Student: The target is a MarR family DNA-binding transcriptional regulator from Bacillota.

Target sequence: MEKNVTIGQVNAAIYRNIQMLLSSTLNDLDIKNGQYDFFLVISLWEGLSQKELSEHLHISKSTTAKAVKNLTEKGYVRRQKDERDGRIEHLYLTEKGREKSPFVQSIFQKIIDVSTKGLSQTEITQLLTLMQKVLDNIISENMLLSEKEYENE

Starting nanobody: QVQLQESGGGLVMTGGSLRLSCAVSGRLSSKSSMAWFRQAPGKEREFVSGMYWRSEATYSADSVKDRFTISRDKTKNTVYLQMNSLKPEDTAVYYCAATDKLLDFGDFTEGNFEYWGQGTQVTVSS

The predicted pose of the binder on its target:
Amino acid sequence: MEKNVTIGQVNAAIYRNIQMLLSSTLNDLDIKNGQYDFFLVISLWEGLSQKELSEHLHISKSTTAKAVKNLTEKGYVRRQKDERDGRIEHLYLTEKGREKSPFVQSIFQKIIDVSTKGLSQTEITQLLTLMQKVLDNIISENMLLSEKEYENE
Amino acid sequence: QVQLQESGGGLVMTGGSLRLSCAVSGRLSSKSSMAWFRQAPGKEREFVSGMYWRSEATYSADSVKDRFTISRDKTKNTVYLQMNSLKPEDTAVYYCAATDKLLDFGDFTEGNFEYWGQGTQVTVSS
């Protein structure tokens, strides 16, 4: 059994189960599975650009655009064009979004508490360091594949 | 560019309360975060409580989350740490810190903080 498959299987299962927790506790917000993270990040850093949001979450520009569009249509997020460069859009919560953001943040707090139960601070730090290395390896490989694709054209 | 100065430390009895202040000189952006860290003698500096600047969302270490509250005064450019139900193990030098790095929720890692105050001593006696 390949080590990457084992890491990938556990990581995918963790992600799916976190999404299940979010959906069951936040179902009244009518936010699509996988889009709660976008809401959370915008709620922490209002004024962040759509590009910065994509980069922070390591999610494609097109997927980010779809999530922002959905959150906007649901009335949680509003866009504001940059005063100097109209191609840049800054993201803010609406009044409706700000009303809900403390509850969303509290659920993410609960997920952190539940998922780290029984782990020491040292173990959490080590786990995050190792997971970051795995993430960096995957991101680097994706960048190499993109460069290779460009060169063969 | 950003300078931080802590105040309000001192000697306090077990079970008492104390409020630390951090005066911020310079300009923090909507993407900034602030945090309190502490270092007891002979120990590594550890995270205490943090706040996302614009949203004022907070996150606190498990050991203090029911006793310590981080807040800010929007008019004075000042961050506070309200410490209640103090214990001898809370004895430490407390540092105010700031960063312009975008932190994940709850990810107040010391290495991400660029600006630090000089610290203020808190001593909790029995």
């Amino acid at each position: 059994m390949e080590k990457n498959v084992t890491i990938g299987q556990v990581n995918a299962a963790i992600y799916r189960n976190i999404q299940m927790l979010l959906s069951s506790t936040l179902n009244d917000l009518d936010i699509k599975n996988g889009q709660y993270d976008f809401f959370l990040v915008i709620s922490l850093w209002e004024g962040l650009s759509q590009k910065e949001l994509s980069e922070h979450l390591h999610i494609s520009k097109s997927t980010t655009a779809k999530a922002v569009k959905n959150l906007t249509e649901k009335g949680y997020v509003r866009r504001q064009k940059d005063e100097r460069d109209g191609r840049i859009e800054h993201l803010y919560l609406t009044e409706k979004g700000r009303e809900k953001s403390p509850f969303v943040q509290s659920i993410f707090q609960k997920i952190i508490d539940v998922s780290t139960k029984g782990l020491s601070q040292t173990e959490i730090t080590q786990l995050l360091t190792l997971m970051q290395k795995v993430l960096d390896n995957i991101i680097s490989e994706n960048m190499l594949l993109s460069e290779k694709e460009y060169e063969n054209e | 560019q950003v300078q931080l100065q802590e105040s309000g430390g001192g000697l306090v009895m077990t079970g008492g309360s104390l409020r630390l202040s951090c005066a911020v000189s310079g300009r923090l952006s909507s993407k900034s975060s602030m945090a309190w860290f502490r270092q007891a003698p002979g120990k590594e500096r550890e995270f205490v409580s943090g706040m996302y600047w614009r949203s004022e969302a907070t996150y606190s270490a498990d050991s203090v989350k029911d006793r310590f509250t981080i807040s800010r005064d929007k008019t004075k450019n000042t961050v506070y740490l309200q410490m209640n139900s103090l214990k001898p193990e809370d004895t430490a030098v407390y540092y105010c810190a700031a960063t312009d790095k975008l932190l994940d929720f709850g990810d107040f890692t010391e290495g991400n903080f660029e600006y630090w105050g000089q610290g203020t001593q808190v001593t909790v006696s029995s």

Tutor: None of the binders here has been made or tested, so the structures and the effects on binding are all predictions.

Student: Numbering sequentially along each chain, what does S30T/L103F do, in the nanobody's CDR1 and CDR3?

Tutor: Predicted binding is weaker, so the starting design remains the parent. The binder's T30 gains a hydrogen bond to the backbone of target E46, and its K31 now packs and hydrogen-bonds against target W45. But the bulkier F103 only grazes the target, and contacts disappear elsewhere: the hydrogen bonds from binder S55 to the target's L44 backbone and from binder D104 to target H56, and the packing of binder F105 on target Q105. The losses seem to outweigh the gains, though neither replacement can be blamed individually.

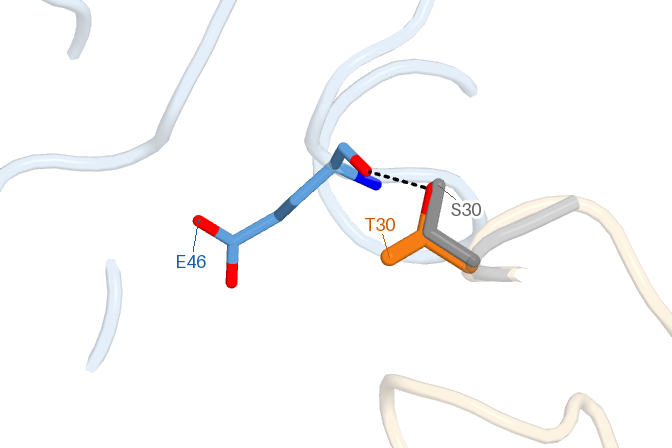
S30T near target E46, with the old side chain in gray, the new one in orange and target residues in blue. These views use one predicted model apiece and draw its polar contacts as dashes; the text follows the consensus of the predictions, so the two can differ.

Student: What about Y59E, in CDR2?

Tutor: It is disfavored by the calculation. The parent's Y59 lies against Q109 and I112 on a target helix, whereas the variant cannot be placed with confidence. Glutamate probably makes a poor substitute because it offers a charge where the ring offers a broad surface for the nonpolar isoleucine.

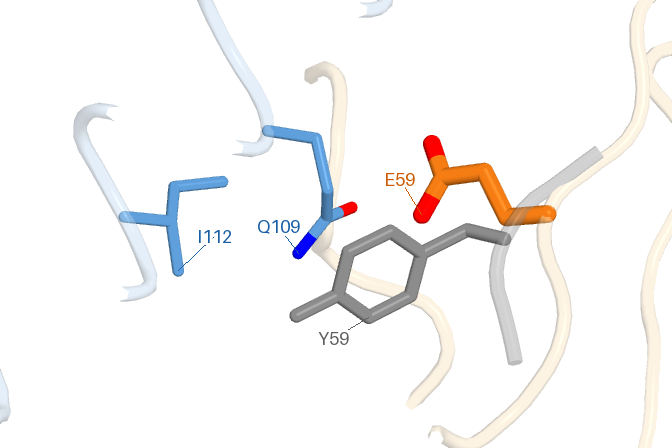
Y59E with target Q109 and I112.

Student: How does F105L in CDR3 fare?

Tutor: Predicted binding is much weaker. The parent's F105 nestles among the target's L40, L44, Q105, F108, Q109 and I112, a largely hydrophobic patch formed by helices. With leucine, no reliable binding arrangement emerges. Since leucine is also nonpolar, I infer that this site needs the size and flat shape of the ring as well.

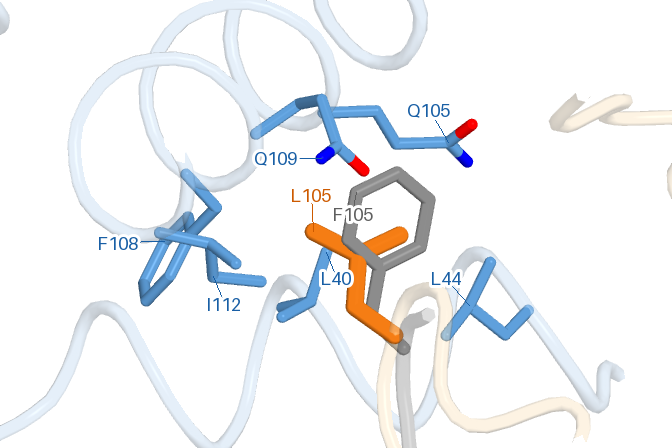
F105L among target L40, L44, Q105, F108, Q109 and I112.

Student: And Y52S, in CDR2?

Tutor: That is predicted to destabilize the complex greatly. The binder's Y52 rests on target L44 and W45, where a helix gives way to a loop. Serine keeps a hydroxyl but has no ring to cover these hydrophobic side chains, which may be why the variant's position on the target becomes uncertain.

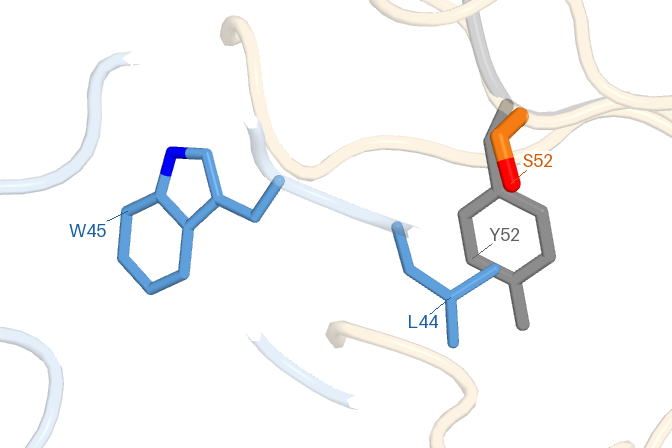
Y52S beside target L44 and W45.

Student: What happens with S55G/L102F, in CDR2 and CDR3?

Tutor: The calculation strongly disfavors the pair. In the parent, S55 packs against target L44 and hydrogen-bonds to its backbone, while L102 leans on target W45. Glycine removes the serine side chain, and phenylalanine may crowd the tryptophan. The variant has no trustworthy pose, however, and either replacement could be responsible.

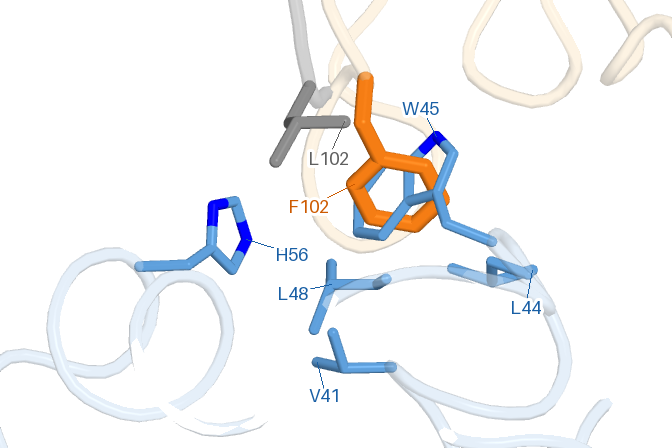
L102F, with the variant laid onto the parent's pose, near target V41, L44, W45, L48 and H56.

Student: What does R54Q/F105S do?

Tutor: Predicted binding is far weaker, and the model settles on no convincing complex. The parent's R54, in CDR2, packs against target E46, and glutamine removes its charge. Serine at binder position 105 leaves the hydrophobic patch without its ring. I suspect the serine, given the result with leucine there, but this variant does not separate the replacements.

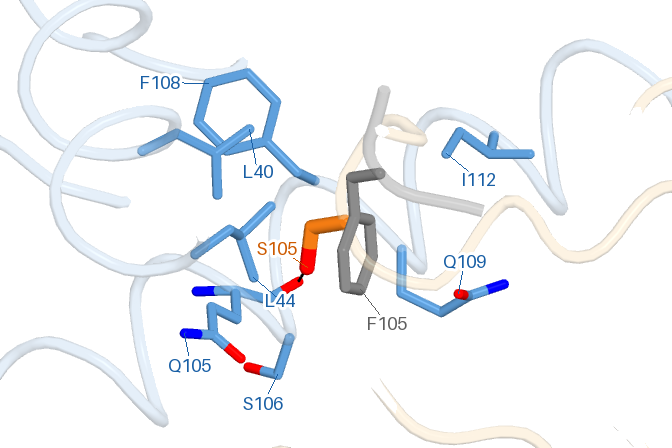
F105S with target L40, L44, Q105, S106, F108, Q109 and I112.

Student: And S55G/D104S?

Tutor: This is predicted to destabilize the complex severely, leaving its geometry unresolved. The replacements remove the side chains that hydrogen-bond to the target's L44 backbone and to its H56. Both variants containing S55G fare badly, which suggests that the binder's S55 matters, although each carries a second replacement.

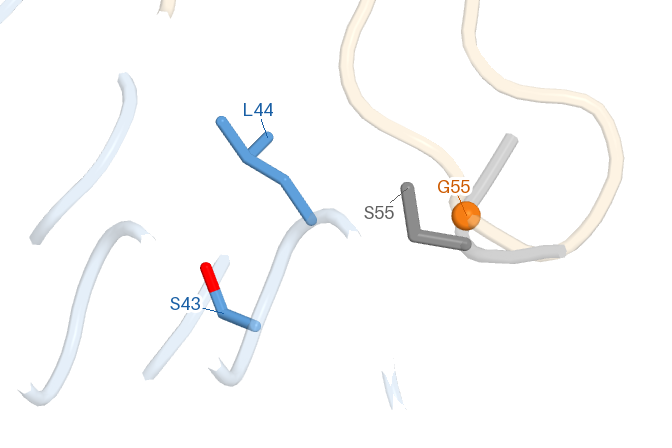
S55G, with the variant laid onto the parent's pose, beside target S43 and L44.

Student: What about K31T, in CDR1?

Tutor: Predicted binding is essentially unchanged, and the parent stays. The binder's K31 forms a salt bridge with target E52, whereas the short, neutral threonine makes no lasting contact. The bridge apparently contributes little overall, perhaps because water competes well for both charges.

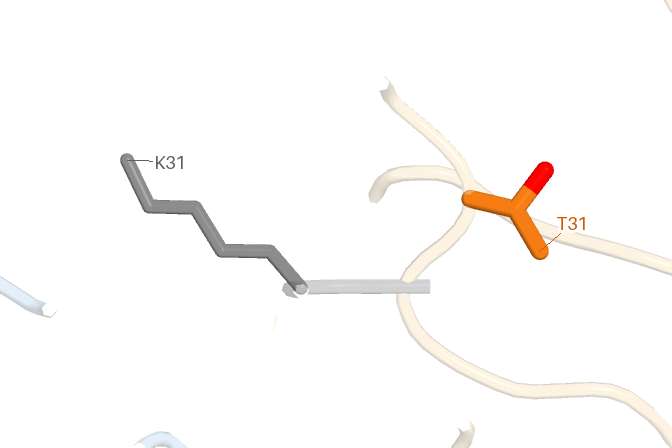
K31T, with the old binder laid onto the new pose and no target residue close enough to draw.

Student: And K31R, at the same position?

Tutor: Predicted binding is stronger, and this variant becomes the parent. Arginine keeps the salt bridge with target E52, and a backbone hydrogen bond appears between binder L103 and target W45. Since threonine loses the bridge at little cost, charge alone is an unlikely explanation. The larger arginine may help the binder's loops settle against the target.

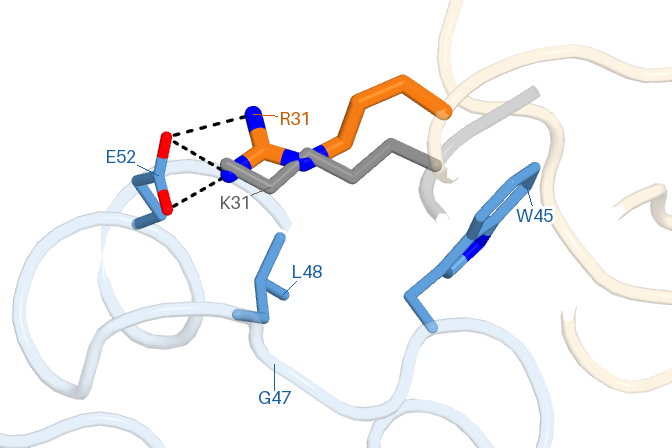
K31R with target W45, G47, L48 and E52.

Student: What comes of R54Q/D104G on this parent?

Tutor: The pair is favored by the calculation and is carried forward with R31. In the K31R parent, binder R54 hydrogen-bonds to the backbone of target E46, and glutamine preserves that bond without needing a charge. Binder G104 gives up the aspartate's hydrogen bond to target H56 and only brushes L44 and H56.

The contacts do not explain the gain, and neither replacement can claim it alone. Still, both are tolerated together, which strengthens the suspicion that F105S and S55G cause the trouble in the earlier pairs.

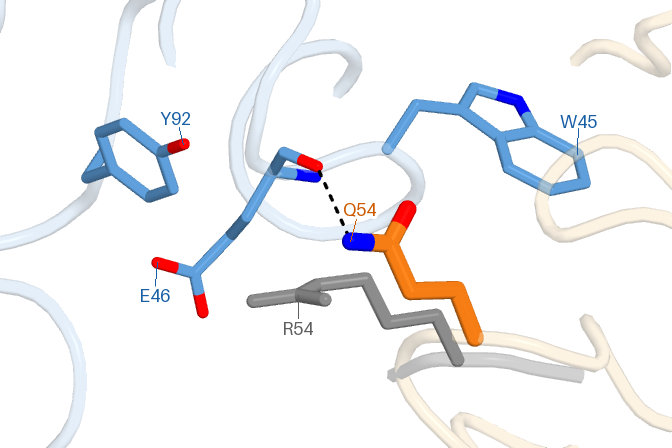
R54Q near target W45, E46 and Y92.

Student: How about G106L, in CDR3?

Tutor: Predicted binding weakens, so the glycine stays. Leucine does pack on target I112, which the glycine hardly reaches. However, binder Q54 loses its hydrogen bond to the target's E46 backbone, and binder F105 loses its packing on target Q105. Extra bulk beside the phenylalanine may shift the binder, so a sensible local contact can come at a cost elsewhere.

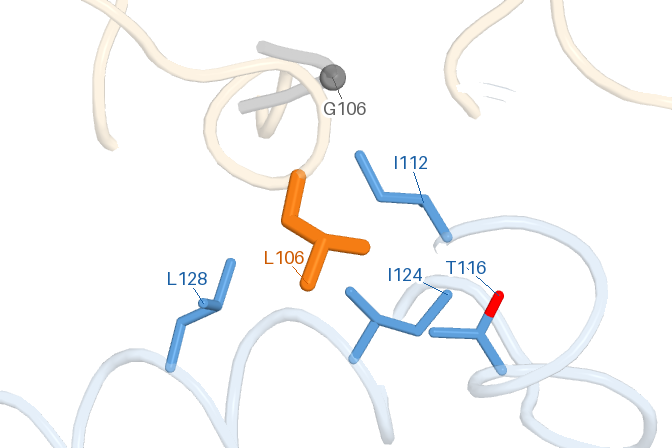
G106L, with the old binder laid onto the new pose, near target I112, T116, I124 and L128.

Student: What does Y59R do?

Tutor: It is heavily disfavored by the calculation. Arginine still packs on target Q109 and even adds a hydrogen bond to it, but the tyrosine's packing on target I112 is gone. With both glutamate and arginine disfavored, the likely preference is for an uncharged ring that covers the isoleucine.

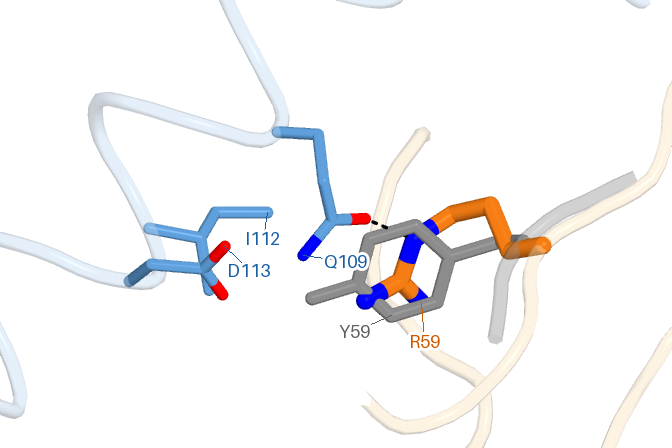
Y59R with target Q109, I112 and D113.

Student: And G104Y/F105S?

Tutor: Predicted binding falls sharply, and the binder has no dependable placement. The parent's G104 only skims target L44 and H56, so tyrosine adds considerable bulk there, while serine again takes the ring out of the hydrophobic patch. An aromatic residue next door evidently does not make up for F105 in this variant, though its own effect is unknown.

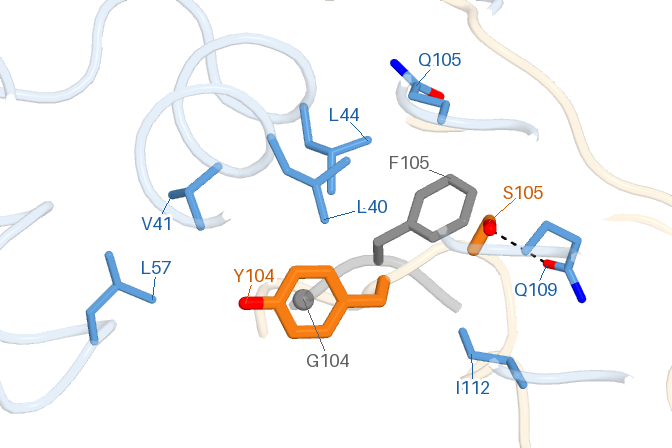
G104Y/F105S with target L40, V41, L44, L57, Q105, Q109 and I112.

Student: What about Y52F/F105A?

Tutor: These are predicted to destabilize the complex greatly, with no clear docking arrangement. Phenylalanine at binder position 52 retains a ring that could meet target L44 and W45, whereas alanine at 105 offers only a methyl group to the patch around target F108. The alanine is the likelier cause, so we cannot tell whether the hydroxyl of binder Y52 matters.

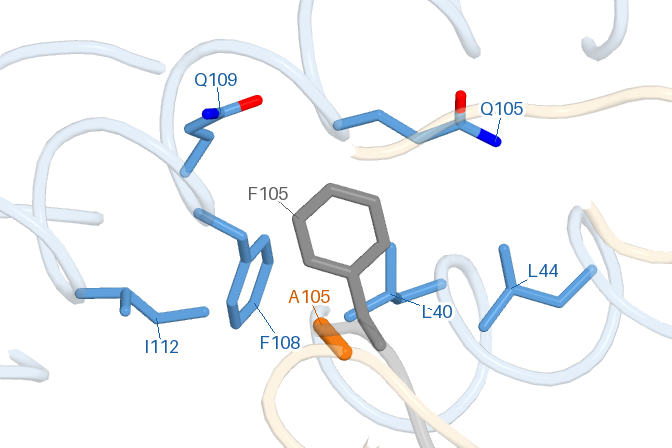
F105A, with the variant laid onto the parent's pose, among target L40, L44, Q105, F108, Q109 and I112.

Student: How does W53L/L102S fare, in CDR2 and CDR3?

Tutor: Predicted binding is much weaker, and the binder adopts a different pose. The parent's W53 lightly touches target W45, and its L102 packs on target W45 and H56. In the variant, L53 has no persistent contact and S102 hydrogen-bonds to target E55 instead. Losing nonpolar cover around the target's tryptophan may let the binder slip, though the two replacements cannot be weighed separately.

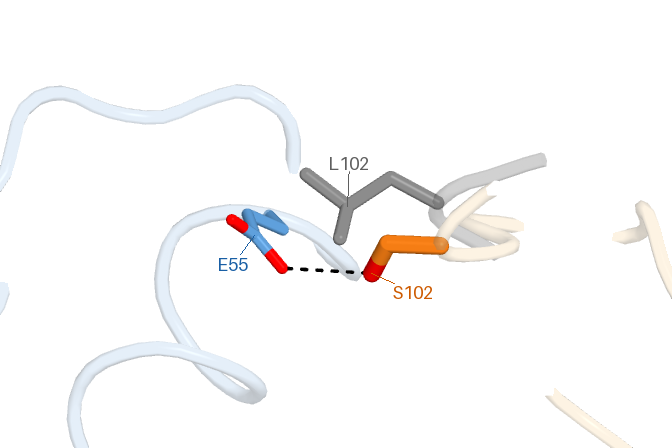
L102S, with the old binder laid onto the new pose, beside target E55.

Student: And T109I, further along CDR3?

Tutor: It is predicted to stabilize the complex, and the variant becomes the parent. The binder's threonine only grazes target L128, while isoleucine packs against both T125 and L128 on a target helix. Binder L102 also gains packing on target L48. Isoleucine keeps threonine's branched shape but is longer and wholly nonpolar, which plausibly suits a leucine neighbor.

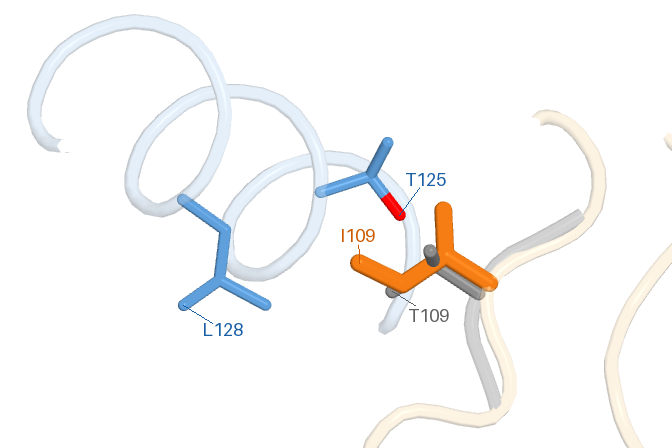
T109I with target T125 and L128.

Student: What does L103P/G111E do, both in CDR3?

Tutor: The calculation strongly disfavors it. The backbone hydrogen bond at binder position 103 switches from target W45 to H56, and binder L102 loses its packing on target L48. Binder E111 just brushes target T125 and T129, where glycine has no regular contact. Binder R31 gains packing on target W45, and binder Y59 a hydrogen bond to target D113, but these do not compensate. Proline restricts the backbone and replacing glycine removes flexibility, so either could reshape the loop.

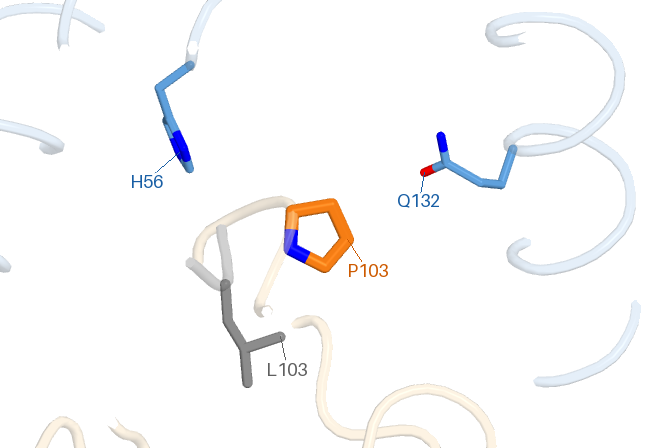
L103P, with the old binder laid onto the new pose, near target H56 and Q132.

Student: Which design comes out best overall?

Tutor: The one carrying K31R/R54Q/D104G/T109I. Its predicted binding is much stronger than that of the starting design, with moderate confidence in the modelled interface.

Final sequence: QVQLQESGGGLVMTGGSLRLSCAVSGRLSSRSSMAWFRQAPGKEREFVSGMYWQSEATYSADSVKDRFTISRDKTKNTVYLQMNSLKPEDTAVYYCAATDKLLGFGDFIEGNFEYWGQGTQVTVSS

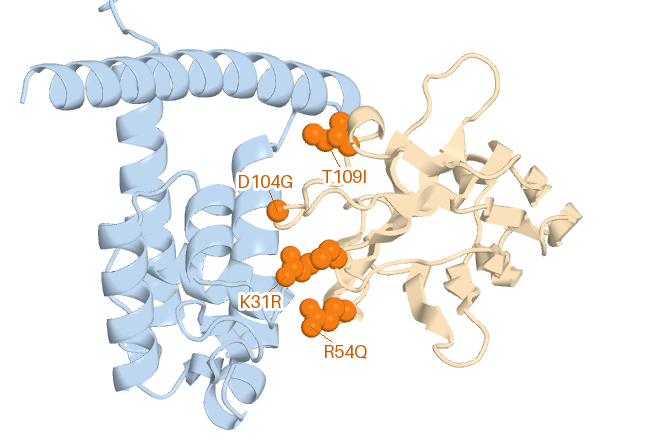
The whole final complex, with the target in pale blue, the binder in pale orange and side chains that differ from the start as orange spheres.

Student: So what does this target want from a binder?

Tutor: The predictions favor aromatic rings on its hydrophobic surfaces: binder F105 in the patch around target L40, L44, F108 and I112, binder Y52 on target L44 and W45, and binder Y59 on target Q109 and I112. Nonpolar side chains extend that packing, with binder I109 on target T125 and L128, and binder L102 on target W45, L48 and H56.

Around this core, the favored design has R31 facing target E52, Q54 and S55 hydrogen-bonding to the target's backbone, and glycine at 104. The evidence for binder positions 54, 55, 102 and 104 comes only from paired replacements. In the framework, binder E44 and the F47 backbone hydrogen-bond to target T122 and Q121, respectively, while binder K65 pairs with target D113 and binder D62 puts a like charge near it. No variant probes these positions.

The predictions argue against shrinking binder residues 52 or 105, placing a charge at 59, or adding bulk at 106. They favor new contacts that leave the existing packing and backbone hydrogen bonds in place.